Shaping a minibinder against a Leptospira Lcl domain protein

The target is an Lcl C-terminal domain-containing protein from Leptospira, and the sequence used here may be just one domain of it. Its binding site combines a short helix, strands and loops, offering both nonpolar surface and polar groups.

Target sequence: MKWGRVFLPWFFLGVLSVNAYTGPFTNIGDGTVLDQKSGLVWQRCASGQGSAGDSYTDCSVGAANAVAWTAALAYCNSLNLGGGGWRLPSVKELVSLVDYSKTASPFINQTFFPNAADSYWTSTTHPSGSYKFQAYQVIFTSGTYDTFDKATSAVRVRCVR

Starting 63-residue minibinder: QSEEMRRLKQAQMESSLDYIDRFQEKGIPIDDEIDDLLNRALQAKNPEELKEVEKELEEKLNQ

A model of the two together, with the target as the first chain:
Amino acid sequence: MKWGRVFLPWFFLGVLSVNAYTGPFTNIGDGTVLDQKSGLVWQRCASGQGSAGDSYTDCSVGAANAVAWTAALAYCNSLNLGGGGWRLPSVKELVSLVDYSKTASPFINQTFFPNAADSYWTSTTHPSGSYKFQAYQVIFTSGTYDTFDKATSAVRVRCVR
Amino acid sequence: QSEEMRRLKQAQMESSLDYIDRFQEKGIPIDDEIDDLLNRALQAKNPEELKEVEKELEEKLNQ
Repeated sequence: MKWGRVFLPWFFLGVLSVNAYTGPFTNIGDGTVLDQKSGLVWQRCASGQGSAGDSYTDCSVGAANAVAWTAALAYCNSLNLGGGGWRLPSVKELVSLVDYSKTASPFINQTFFPNAADSYWTSTTHPSGSYKFQAYQVIFTSGTYDTFDKATSAVRVRCVR
Repeated sequence: QSEEMRRLKQAQMESSLDYIDRFQEKGIPIDDEIDDLLNRALQAKNPEELKEVEKELEEKLNQ
């Protein structure tokens, strides 16, 4: 699903006024979140996080795992959460979760993605040939992206399907 | 923090990622010089700086 722009007459009741921020989202209830705009399904609690009684309510049990990039790829590819088919998101997919409407960190919808960590791996390798040992991460505490060394176990994982 | 800064951040993100796609679509390798321009776009401190970097990126696309 691509970002879309919709131009509407000024006299509508403000149902569609400007570019939407993130979502709308649906909490499916099985630990997954549907992004209705893109059709992507996201892991609600990141790798290493859960909730009491397998409830997926607050993602407060455990802590988000900081892993190397190859472990992040492997984790998502092996994940069984409401079924299989999970993968590490591309940088564009994960950036689609950055909520630019927020005024305070973290810049993600915490109702749907509670207790989010600082930064998360993407599957996107640095595009320059000189830096193939790096991949993009998205940093929700600052609302931006940069690249990081694939071998360093310092970035977290949120899968998509 | 301010709405203006949030809009700048959104523009930085969208612009830098769109240029990466455009270079790849044209088959133009992203060398260190283009990579530097993309990083400068992502880190632009105001809309004027972003526009200046975008002009340099357009020049690279049209080589």

All structures and binding effects described here are computed, not measured.

The starting binder lays its first helix across the site. Its Met13 and Leu17 cover a patch that includes target Val91, Val95, Tyr100 and Tyr145, while its Asp18 and Asp21 pair with target Lys92. Each mutant is made from the current lead, initially this design, and every replacement is in the binder.

For p.Asp21Met, predicted binding to the target is lower. The aspartate, on the first helix, rests against target Lys92 and forms a salt bridge with it, whereas methionine finds no lasting partner. Losing that charge pairing probably outweighs the new contacts that appear elsewhere with target Tyr21.

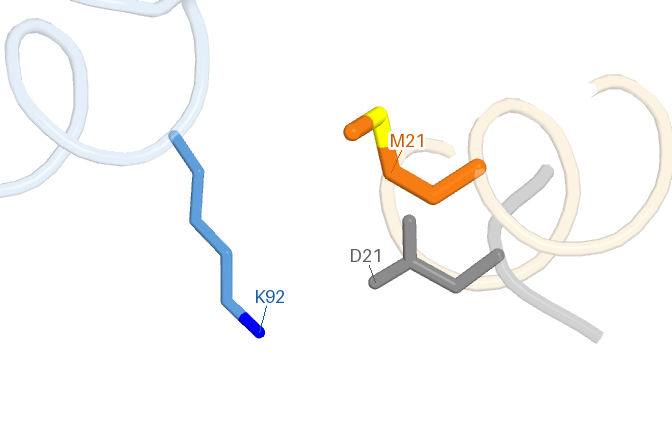
Binder p.Asp21Met is shown with the old side chain in gray, the new one in orange and target Lys92 in blue. Each close-up shows one of several predicted models, with close polar atoms joined by dashes; only those that persist from model to model count as bonds in the text.

The next replacement is p.Leu42Trp, and the binder's modelled hold becomes far looser. Leu42 reaches from the binder's second helix to target Tyr145. With tryptophan there, the binder cannot be placed reliably, perhaps because the double ring is too bulky for the space.

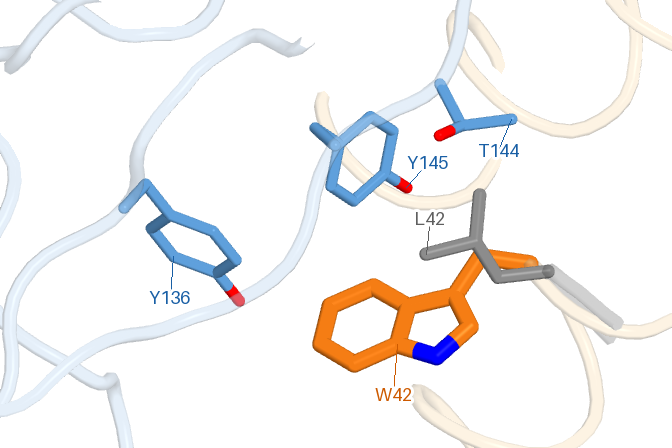
Binder p.Leu42Trp is shown with target Tyr136, Thr144 and Tyr145.

The p.Gln1Phe mutant has predicted binding on par with the current lead. At the binder's tip, glutamine only grazes target Thr103. Phenylalanine makes a backbone-to-backbone hydrogen bond with that residue and leans on target Phe107. These peripheral contacts seem to add little, and the replacement is not kept.

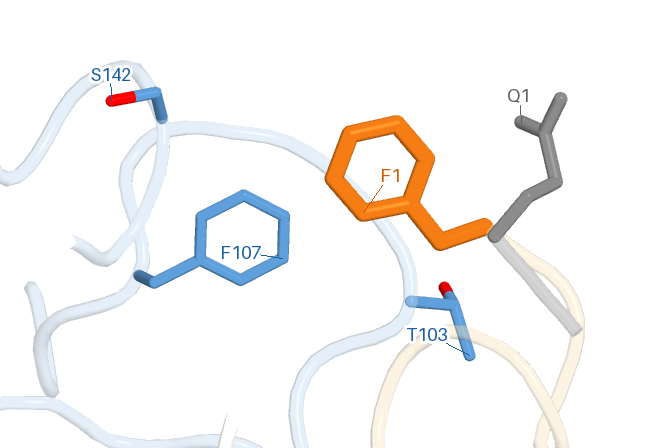
Binder p.Gln1Phe appears with target Thr103, Phe107 and Ser142.

With p.Met13Leu in place, the binder is predicted to underperform the current lead. Methionine, midway along the first helix, touches target Val95, Tyr100, Thr144 and Tyr145. Leucine loses Thr144 but retains the rest. Both side chains are nonpolar, so the difference may lie in shape.

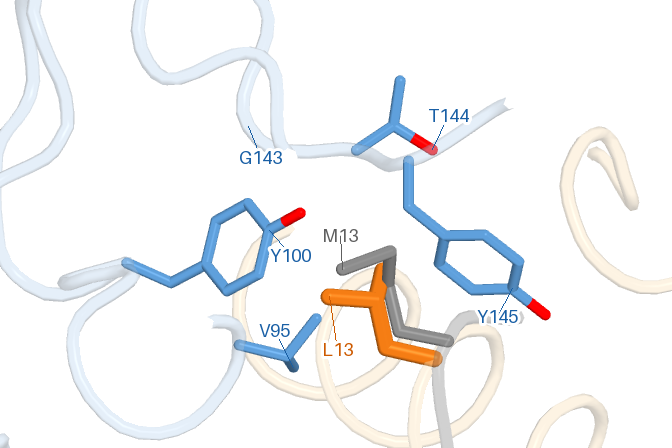
Binder p.Met13Leu is shown with target Val95, Tyr100, Thr144 and Tyr145.

Versus the current lead, p.Met13Thr is predicted to bind far better. Threonine keeps target Val95 and Tyr145 while giving up Tyr100 and Thr144, and binder Ile20 now meets target Tyr136. The loss of Thr144 alone therefore cannot explain leucine's result. A more compact side chain may let the helix settle more favorably. This mutant becomes the current lead.

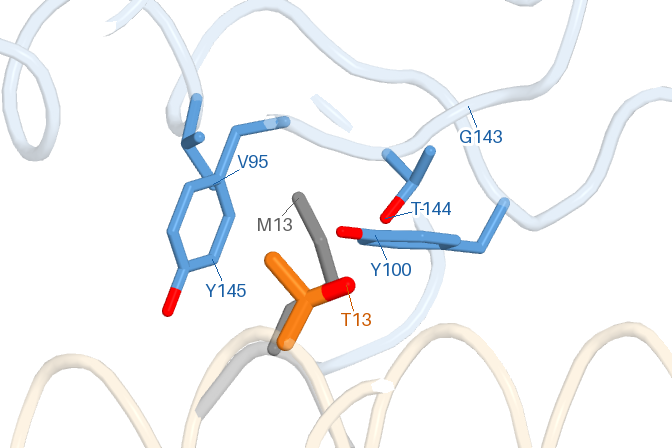
Binder p.Met13Thr is shown with target Val95, Tyr100, Thr144 and Tyr145.

Modelling says p.Gln10Ile greatly weakens the interface. Either side chain at this first-helix position lies against target Tyr100. Elsewhere, binder Arg6 gains packing against that tyrosine, but binder Lys9 loses target Gly143 and binder Ile20 loses target Tyr136. Branched, nonpolar isoleucine may disturb how the helix sits, though its own contacts do not show why.

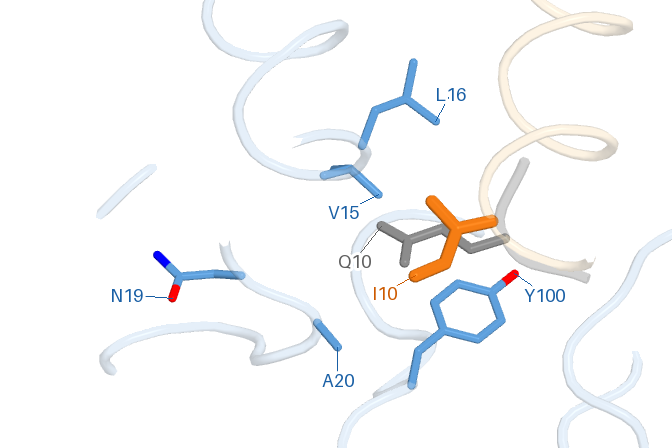
Binder p.Gln10Ile appears with target Asn19, Ala20 and Tyr100.

For p.Lys9Arg, computed binding holds steady. Arginine preserves the positive charge on the first helix, the hydrogen bond to the backbone of target Ser142 and the contact with Gly143. It also reaches target Tyr100, to no clear benefit, so lysine stays.

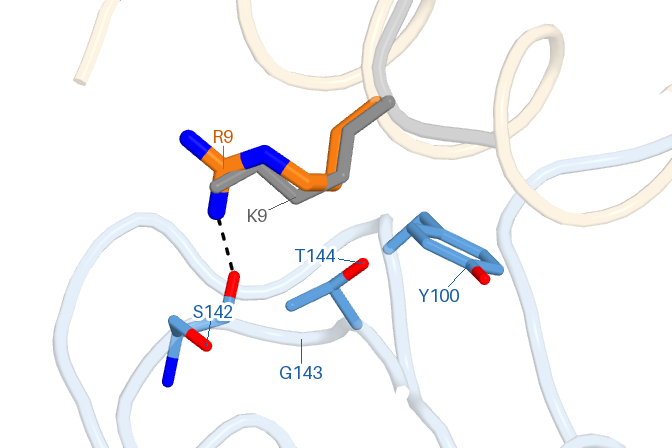
Binder p.Lys9Arg is drawn with target Tyr100, Ser142 and Gly143.

After p.Arg6Thr, the predicted hold is neither tighter nor looser. Near the start of the first helix, arginine's hydrogen bond to the backbone of target Tyr100 gives way to threonine packing against the same residue. The trade looks roughly even, and arginine is retained.

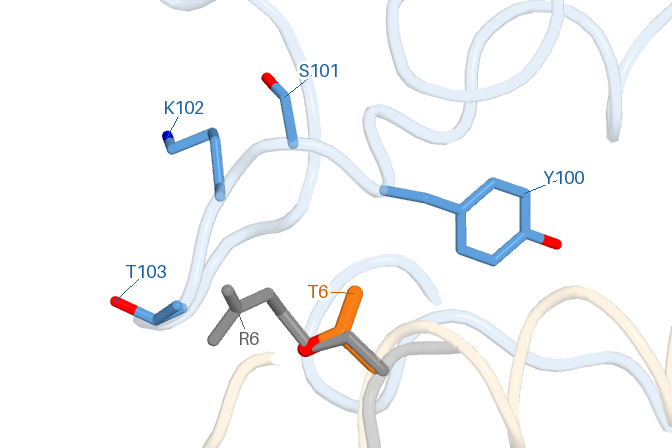
Binder p.Arg6Thr is shown with target Tyr100, Ser101, Lys102 and Thr103.

The p.Ser16Ala mutant has far weaker predicted binding than the current lead. The serine, on the first helix, hydrogen-bonds to target Tyr145, and with alanine no dependable bound arrangement emerges. Since the two side chains differ only by a hydroxyl, that bond is likely an important anchor.

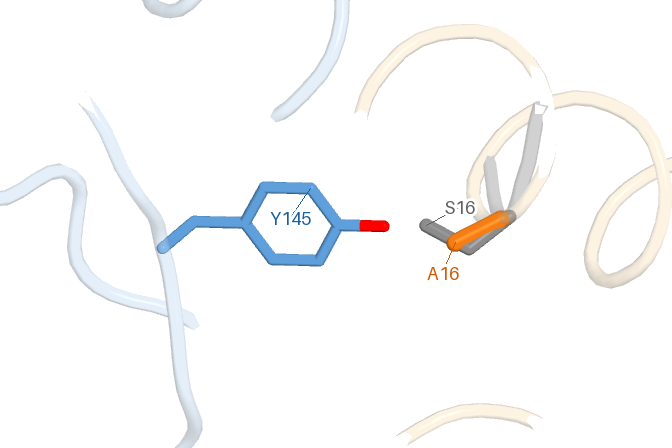
Binder p.Ser16Ala appears with target Tyr145.

With p.Leu17Ala in place, the binder is expected to outbind the current lead. Alanine touches target Val91, Val95 and Tyr145 just as leucine does, but the binder shifts. Its Arg6 and Arg7 now lie against target Tyr21, and Arg7 hydrogen-bonds to the backbone of target Asn19. In exchange, binder Arg6 loses its bond to target Tyr100, and binder Lys9 leaves target Ser142 and Gly143. The smaller side chain plausibly makes room for this repositioning, and it joins Thr13 in the current lead.

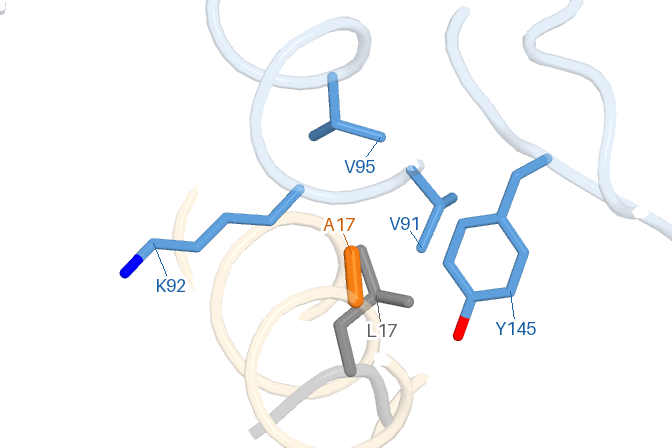
Binder p.Leu17Ala is shown with target Val91, Lys92, Val95 and Tyr145.

Versus this lead, p.Ile20Phe is predicted to bind far worse. Isoleucine on the first helix nestles among target Val91, Tyr136 and Tyr145. With phenylalanine the binder's placement becomes uncertain, suggesting that a broad, rigid ring does not fit there.

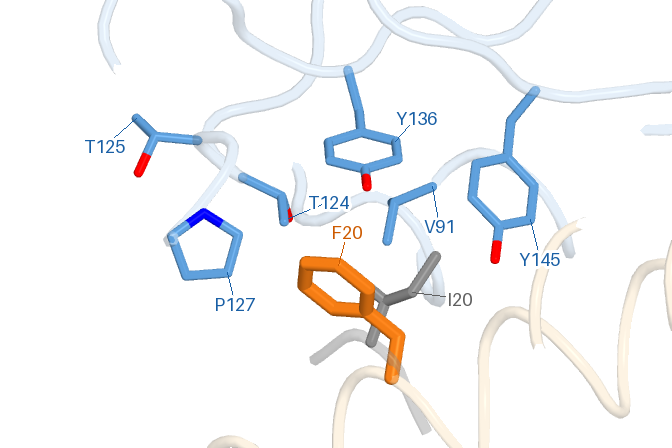
Binder p.Ile20Phe is drawn with target Val91, Tyr136 and Tyr145.

Modelling says p.Glu3Asp leaves the interface about as strong as before. Glutamate, early in the first helix, rests against target Tyr21, while the shorter aspartate hydrogen-bonds to it. Binder Arg6 also reconnects with target Tyr100. The extra bonds bring no evident advantage, and glutamate stays.

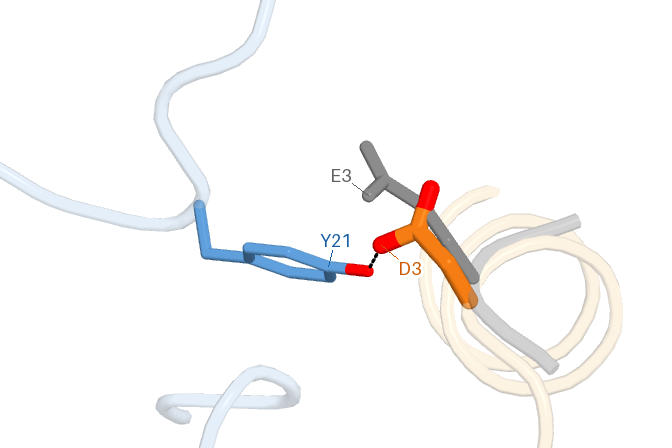
Binder p.Glu3Asp is shown with target Tyr21.

For p.Gln10Arg, predicted binding is lower. In the current lead, glutamine touches target Tyr21 and Tyr100 and hydrogen-bonds to the Tyr21 backbone. Arginine keeps the packing but loses the bond, and brings its positive charge near target Lys37. Binder Arg6 and Arg7 also let go of the target's Asn19 to Tyr21 stretch. Repulsion and these losses probably outweigh hydrogen bonds gained elsewhere with target Ser142 and His126.

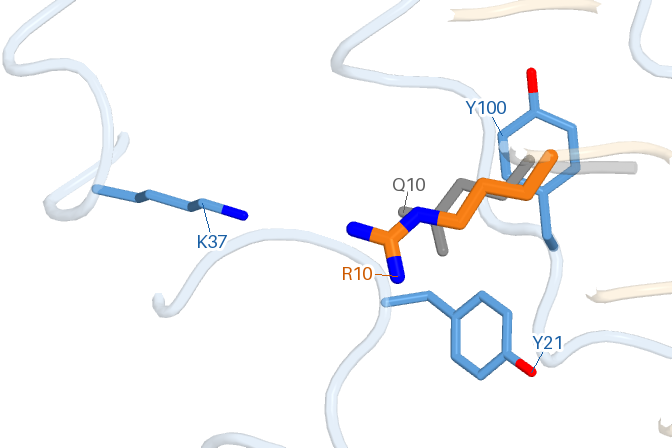
Binder p.Gln10Arg appears with target Tyr21, Lys37 and Tyr100.

With p.Gln10Asp, the modelled hold is far looser. No trustworthy placement results, so aspartate's contacts are unknown. It is shorter than glutamine, carries a charge and lacks the amide's hydrogen bond donor. Together with isoleucine and arginine, it suggests that this position prefers a neutral, polar side chain of glutamine's reach.

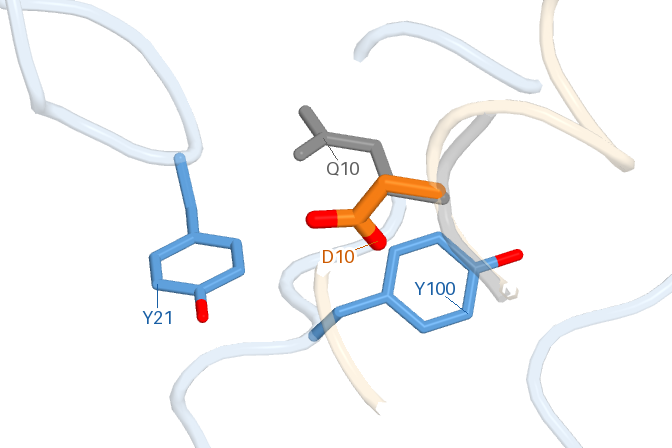
Binder p.Gln10Asp is overlaid on the earlier design's pose, with target Tyr21 and Tyr100.

The p.Ser16Arg mutant has weaker computed binding than the current lead. Arginine still touches target Tyr145 but loses serine's hydrogen bond to it. The backbones of binder Thr13 and Ala17 bond to that tyrosine instead, yet Thr13 loses target Val95, and binder Ile20 loses target Val91 and Tyr145. As with alanine, the missing hydroxyl seems costly, and the added bulk may disrupt nearby packing.

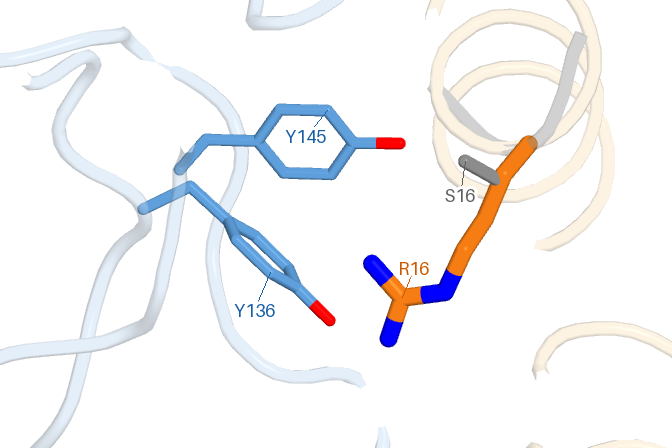
Binder p.Ser16Arg is drawn with target Tyr136 and Tyr145.

With p.Ala17Gly in place, the binder is predicted to fall far short of the current lead. Alanine's methyl group sits against target Val91, Val95 and Tyr145, whereas glycine only brushes Val91, Lys92 and Tyr145. Binder Arg6 regains its bond to the target Tyr100 backbone, apparently without compensating. Glycine removes the side chain needed for packing and may also destabilize the helix.

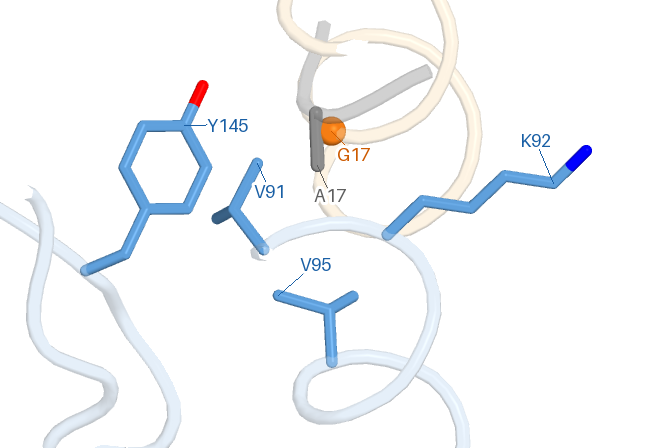
Binder p.Ala17Gly is shown with target Val91, Lys92, Val95 and Tyr145.

The best design overall is p.Met13Thr + p.Leu17Ala. It is predicted to bind far better than the starting design, with a confidently modelled interface.

Final sequence: QSEEMRRLKQAQTESSADYIDRFQEKGIPIDDEIDDLLNRALQAKNPEELKEVEKELEEKLNQ

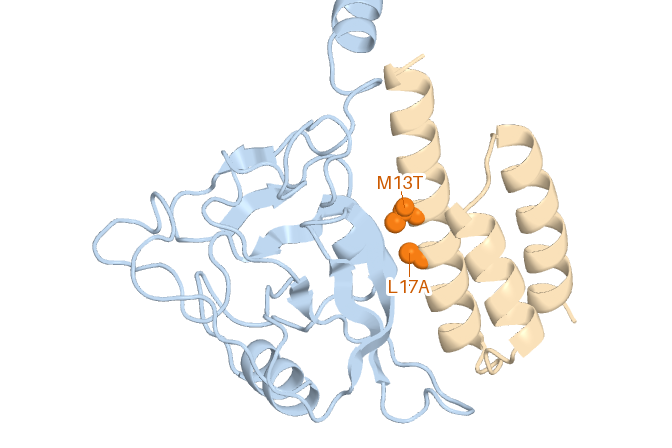
The final complex shows the target in pale blue and the binder in pale orange, with the side chains from p.Met13Thr + p.Leu17Ala as orange spheres.

For this target, the predictions favor a helix with compact side chains facing target Val91, Val95 and Tyr145. Binder position 13 does best with threonine, which in the final complex also hydrogen-bonds to target Tyr100. Position 17 prefers alanine to either leucine or glycine. Position 16 calls for serine's small hydroxyl beside target Tyr145, and positions 20 and 42 favor their branched aliphatic side chains over the aromatic rings tried.

Around that core, the predictions favor binder Gln10 bridging target Tyr21 and Tyr100, and an acidic side chain at binder position 21 beside target Lys92. Binder positions 1, 3, 6 and 9 tolerate the replacements tried without clear gain. The changes to avoid are adding bulk to the core, stripping position 17 down to glycine, and giving up the polar side chains of binder Gln10, Ser16 and Asp21.